Recognition of a bacterial HPr protein by a nanobody

A surface that mixes greasy side chains with charged groups and exposed backbone poses a double problem: a binder must cover the nonpolar parts while replacing the water it strips from the polar ones. The phosphocarrier protein HPr from Planctomycetaceae presented such a surface. Every structure and binding outcome described here came from computational prediction, not measurement.

Target sequence: MLRRQVTVNMVEGLHVRPISMIVEVVNDNGCFVQIRYGNKQVEANSQLNLMLLAAPQGSELELLAEGEGAEQVLDHLENLFLTNFEVEGTTESEQVI

Starting nanobody: QVQLQESGGGLVQAGGSLRLSCVASGRGFIINDLVWFRQAPGKERKFVAAIDGDYKTFAESVKGRFTISRDNAKNTVHLQMNSLKPEDTAVYYCHSVDYEVPEHYWGKGTQVTVSS

Here is the predicted structure of the unmutated complex.
């Protein structure tokens, strides 16, 4: 089981849009992913389970993944947390002068 | 202080429509994000649909049949359910989170029964 530490930096906390993006990433890859917050540990393929975390801004979460593609899923999820679930605006077209 | 109340459930024939409402009371709380769940007898609550600002998302089983909207003036979220099927039969709950407390708010549920 691979593990990663992430922080909730969104001012709204872990609200509906970030949760839906997590569920989509997890379901698109099909590996087993869980998120831990304090005494709660839930499967990350469920909108309901992730909403139940109620993680506000500043929360420290642990991502856990197992199975084929687990490292790539954790890399993707970690990047989403680092970028506050915002679409990266630094595409190849933005770097062309 | 925040209370959520669902309404609009009832008995309907398959292929029919219902419109559910979730009203938040407690004037200090404005619905930002809201999730609809449903629970069939003997089963766990399952995600149905959610709204977060202008962002909307739906479970695969209801895509194209259900729509979700909000009326900020009334602090209300609506779930329009069309082309209803017997498998949509459940108690429907709305849910929101106040992250400052933090606190989960659940409505008491409204029964939707779809007959063949």
């Amino acid at each position: 089981m691979l593990r990663r530490q992430v922080t909730v930096n969104m001012v709204e906390g872990l609200h509906v849009r970030p949760i839906s993006m997590i569920v989509e990433v997890v379901n698109d890859n099909g590996c087993f992913v869980q998120i831990r917050y304090g005494n709660k540990q839930v499967e990350a393929n469920s909108q309901l389970n992730l909403m139940l975390l109620a993680a506000p801004q500043g929360s420290e979460l642990e991502l856990l993944a197992e199975g084929e593609g687990a490292e790539q899923v954790l890399d993707h999820l970690e990047n989403l947390f680092l970028t506050n679930f915002e679409v990266e605006g630094t595409t190849e077209s933005e770097q062309v002068i | 202080q925040v209370q959520l109340q669902e309404s609009g459930g009832g008995l309907v024939q398959a292929g029919g429509s219902l419109r559910l409402s979730c009203v938040a009371s407690g004037r200090g709380f404005i619905i930002n994000d809201l999730v609809w769940f449903r629970q069939a007898p003997g089963k766990e609550r399952k995600f149905v649909a959610a709204i977060d600002g202008d962002y909307k998302t739906f479970a695969e089983s209801v895509k194209g049949r259900f729509t979700i909207s909000r009326d900020n003036a009334k602090n209300t979220v609506h779930l329009q359910m069309n082309s209803l099927k017997p498998e949509d039969t459940a108690v429907y709950y709305c849910h929101s989170v106040d992250y400052e407390v933090p606190e989960h708010y659940w409505g008491k549920g409204t029964q939707v029964t779809v007959s063949s």

Residues were numbered sequentially along each chain, without an antibody numbering scheme. Each design was compared with its parent, the best design up to that point.

In the starting binder, D33 and D52 hydrogen-bonded to the backbone around target V16, while V35, F37, H95 and W106 covered target L48 and M51. The first replacement, V97T, altered a CDR3 valine that only grazed target M51 and A54. Its predicted consequence was preserved binding, and the parent was kept. Threonine made no lasting contact, suggesting that little depended on this side chain.

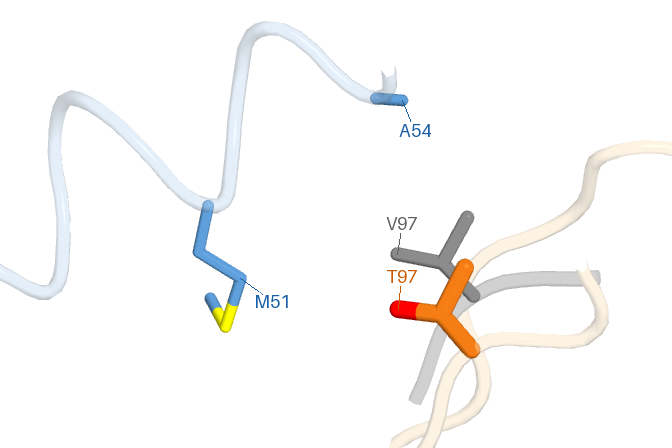
V97T beside target M51 and A54, with the old side chain gray, the new one orange and target residues blue. In every panel, a dashed line is a polar contact in that particular model; a bond that most other predictions lack is treated as absent in the text.

D52E lengthened the CDR2 aspartate that hydrogen-bonded to target H15 and to the backbone of V16 and R17. Against the parent, the variant was at a predicted disadvantage. No reliable binding pose emerged. Since the charge was unchanged, the extra methylene probably carried the carboxylate past its partners.

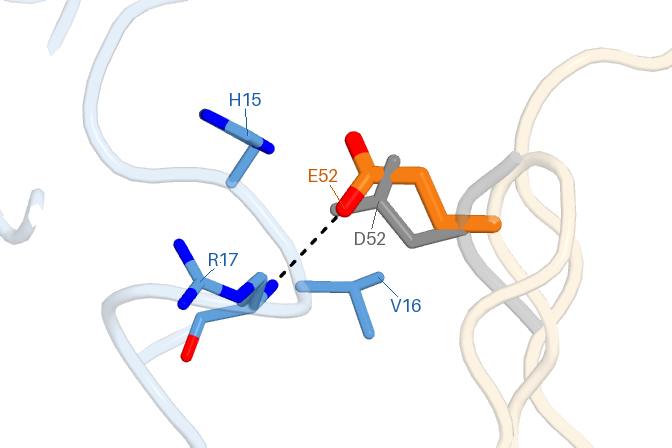
D52E with target H15, V16 and R17.

D52Y put an aromatic ring in place of the same hydrogen-bonding aspartate. Modeling suggested that the binder lost affinity. Again the complex was uncertain; a bulky phenol presumably could not stand in for a compact carboxylate.

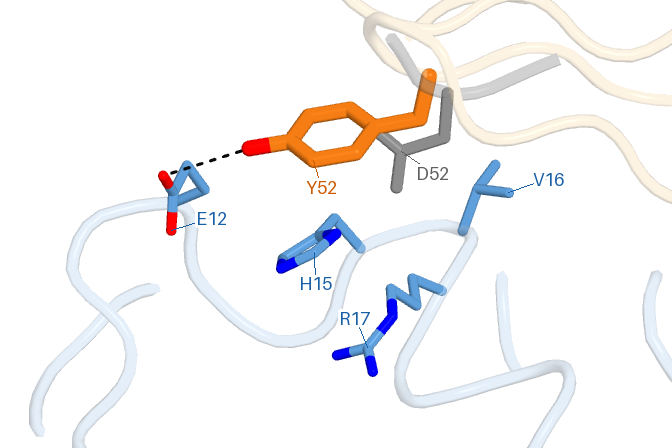
D52Y with target E12, H15, V16 and R17.

The next design combined D33Y and V35P in CDR1 with Y99F in CDR3. The original residues had, respectively, hydrogen-bonded to the backbone of target V16, rested against M51, and bonded to the backbone of L14 while touching A54. Carrying all three replacements, the binder was predicted to bind worse than the parent. It had no dependable pose. Lost hydrogen bonds or a proline-distorted strand could have been responsible, but the effects were inseparable.

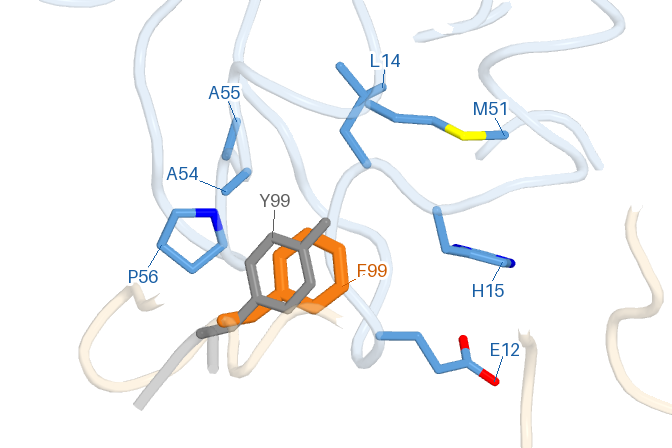
Y99F with target E12, L14, H15, M51, A54, A55 and P56.

D33E, T57F and F58V came together. D33 had bonded to the backbone of target V16; in CDR2, T57 had brushed target S20 and F58 had no regular partner. The replacements enhanced predicted affinity, and this design became the parent. The pose shifted, with E33 keeping the backbone bond and F57 lying against target R17, S20, Q95 and I97. Binder V58 touched target E94 and V96 and formed backbone-to-backbone hydrogen bonds with Q95 and I97, while binder K56 paired likewise with Q95. CDR2 had thus joined the target's C-terminal strand as in a β-sheet, a plausible source of the gain, although no single replacement could be credited.

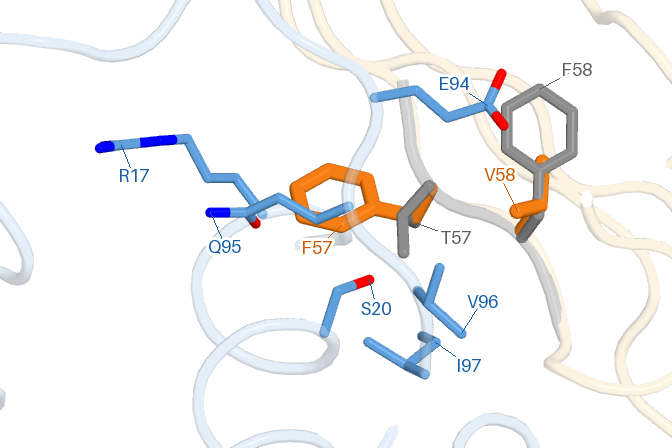
T57F and F58V with target R17, S20 and E94 to I97, the old binder laid onto the new pose.

Through Y55M, the binder exchanged a CDR2 ring that lay against target R17 for a flexible thioether. Its predicted affinity fell. Methionine touched target Q95 instead of R17, and binder H95 lost contact with target M51. The new contact apparently did not repay those losses in this parent.

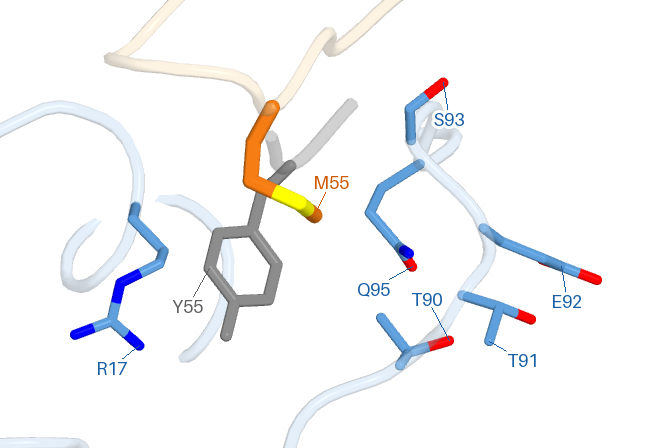
Y55M with target R17, T90 to S93 and Q95.

D52G removed the side chain that still bonded to target H15 and the R17 backbone. The predicted consequence was weakened binding. Glycine held no contact, and binder E33 took over both hydrogen bonds. One carboxylate, it seemed, could not do the work of two.

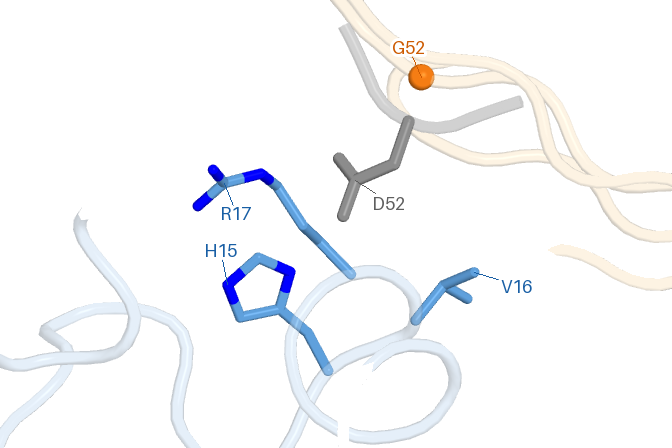
D52G with target H15, V16 and R17.

Y55K placed a positive charge where tyrosine met target R17. The computed comparison favored the parent by a wide margin. No credible pose was found, perhaps because the lysine and arginine repelled each other.

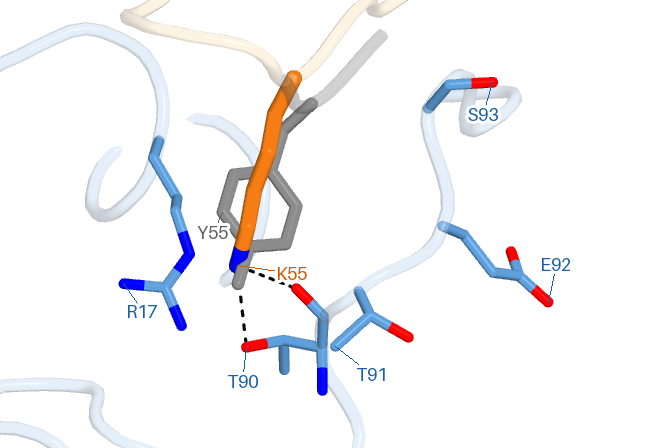
Y55K with target R17 and T90 to S93.

H104N replaced a CDR3 histidine that by then only skimmed target M51 and A54. Modeling suggested a gain in affinity, and the design became the parent. Asparagine rested on target L52 and hydrogen-bonded to its backbone, as the histidine had before the pose shifted. Binder V97 and Y99 also gained contacts with target A54 and G13, respectively, though a little packing was lost elsewhere. The smaller amide probably let CDR3 settle closer.

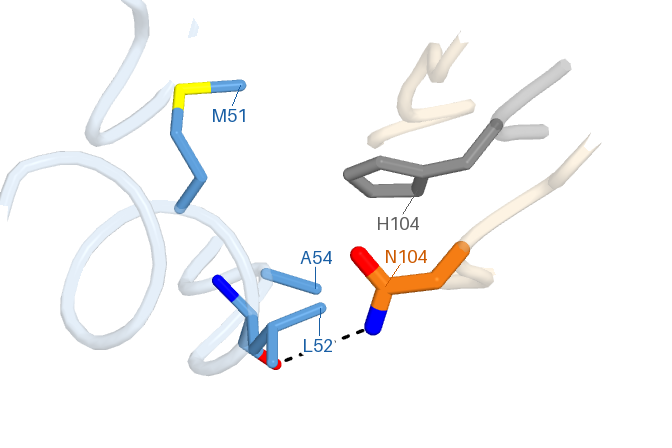
H104N with target M51, L52 and A54.

E33D, V58Y and P102A were then combined. E33 had engaged target H15 and V16, V58 had paired with the terminal strand, and P102 in CDR3 had sat against target P56. With these replacements, the binder was expected to bind worse than the parent. D33 and Y58 reproduced their predecessors' contacts, whereas A102 made only glancing contact with target A54 and P56. Loss of the proline's packing was a possible cause, but was not isolated.

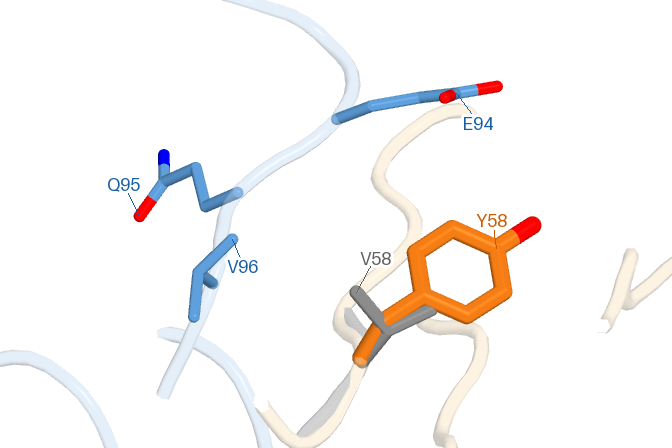
V58Y with target E94, Q95 and V96.

Y99E replaced a ring that spanned target E12 to H15, A54 and A55 and hydrogen-bonded to the L14 backbone. The replacement sharply reduced predicted affinity. Glutamate touched only target E12. It was probably too short to fill the space and unwelcome beside another acid.

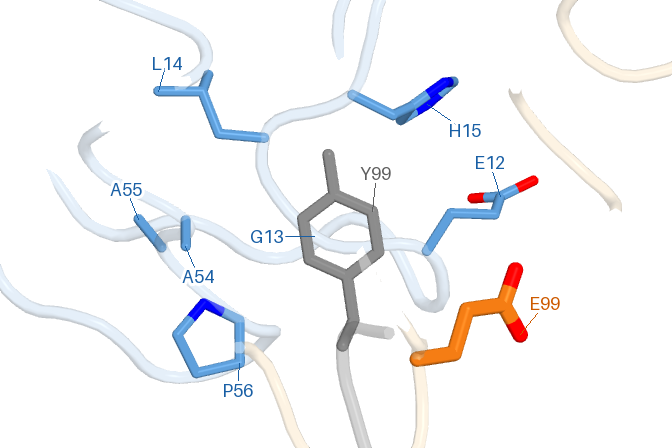
Y99E with target E12 to H15 and A54 to P56.

E33R, Y55K and P102I modified the residues facing target H15 and V16, R17, and P56, respectively. The binder's predicted affinity dropped steeply, and no trustworthy pose remained. Y55K alone had done as much in an earlier parent, so little could be concluded about the other two.

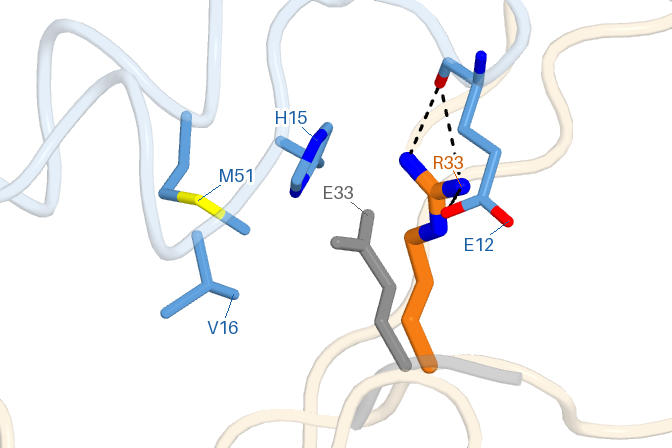
E33R with target E12, H15, V16 and M51.

Y55M was next made in the parent containing N104, where tyrosine still lay against target R17. The predicted consequence was strengthened binding, and the replacement was carried forward. This time methionine reached target Q95 while keeping R17. The two parents differed only at position 104, so the value of this flexible side chain seemed to depend on how the whole binder sat, though the contacts did not reveal the link.

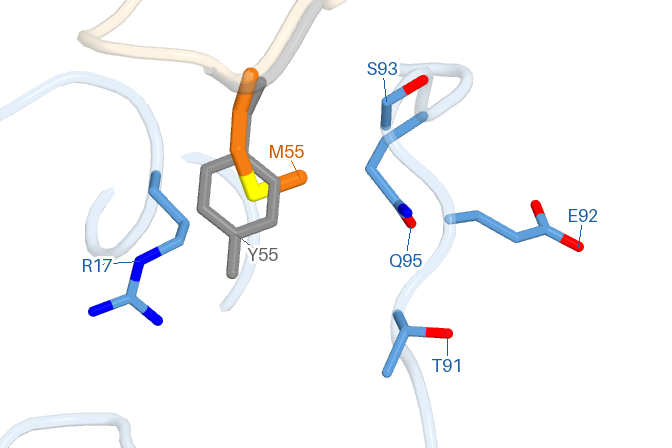
Y55M with target R17, T91 to S93 and Q95.

P102Y enlarged the proline that now rested on target A54 and P56. The parent held a large predicted advantage. Tyrosine kept only the P56 contact, suggesting that proline's compact shape, or its restraint of the loop, suited this spot.

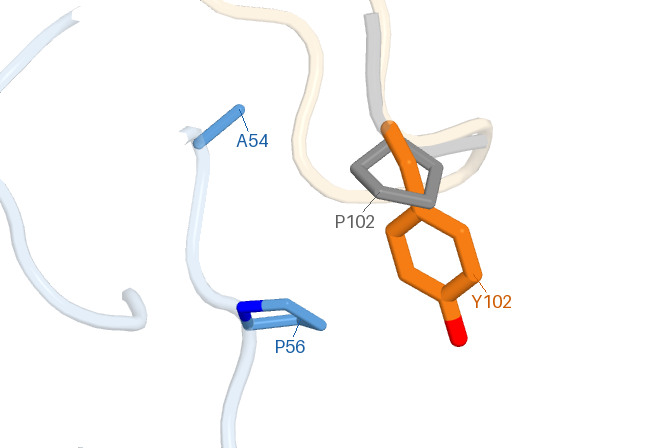
P102Y with target A54 and P56.

E33Q neutralized the glutamate lying against target H15, V16 and M51. Modeling suggested that the binder retained its affinity, and the parent was kept. Glutamine touched H15 and hydrogen-bonded to the V16 backbone, so a negative charge appeared dispensable here.

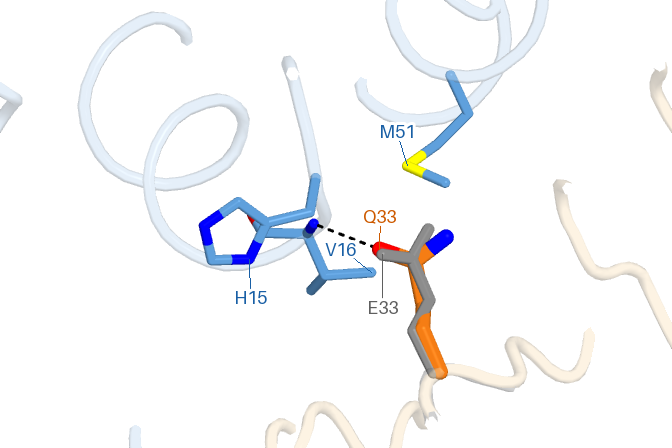
E33Q with target H15, V16 and M51.

Y99R replaced the tyrosine that covered target E12 to H15 and A54 to P56. Carrying arginine, the binder was predicted to bind like the parent, which stayed in place. Arginine bonded to the backbone of target E12 and L14 and covered H15 and A54 to P56, while binder P102 lost its P56 contact. Like tyrosine and unlike glutamate, it offered reach, a flat face and a hydrogen-bond donor, which probably explained the tie.

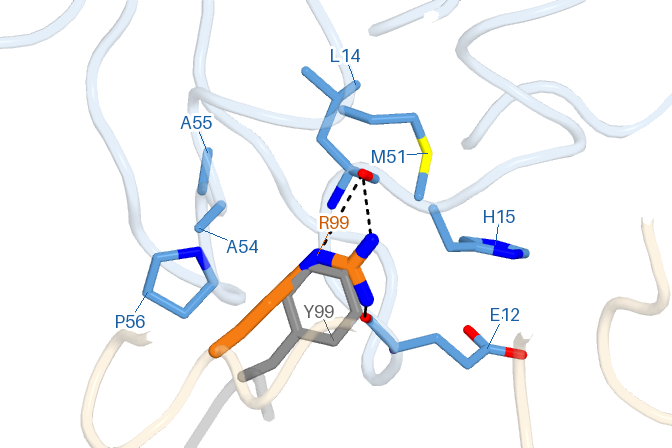
Y99R with target E12, L14, H15, M51 and A54 to P56.

The best design overall contained D33E, Y55M, T57F, F58V and H104N. It had a confidently modeled interface and was predicted to bind far better than the starting nanobody.

Final sequence: QVQLQESGGGLVQAGGSLRLSCVASGRGFIINELVWFRQAPGKERKFVAAIDGDMKFVAESVKGRFTISRDNAKNTVHLQMNSLKPEDTAVYYCHSVDYEVPENYWGKGTQVTVSS

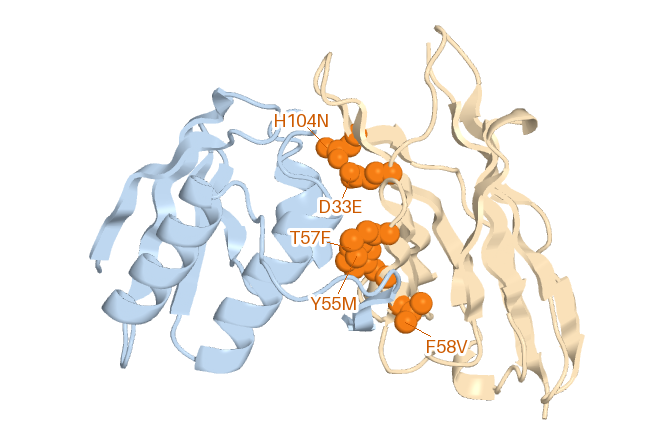
The final complex, with the target pale blue, the binder pale orange and side chains differing from the start as orange spheres.

Overall, the predictions favored a binder that satisfied the target's exposed backbone. Against target H15 to R17, they called for aspartate at binder position 52, supported by glutamate or glutamine at 33. Binder 99 needed a long, flat hydrogen-bond donor for the L14 backbone, and 104 a small amide for that of L52. Binder 56 to 58 paired with the terminal strand, with F57 covering target R17 and I97, while framework aromatics covered Q47, L48 and L52. Proline was preferred at binder 102, and an uncharged side chain at 55, with methionine favored only alongside N104. The predictions disfavored lengthening, enlarging or removing the side chain at 52, lysine at 55, an acid at 99 and a bulky ring at 102.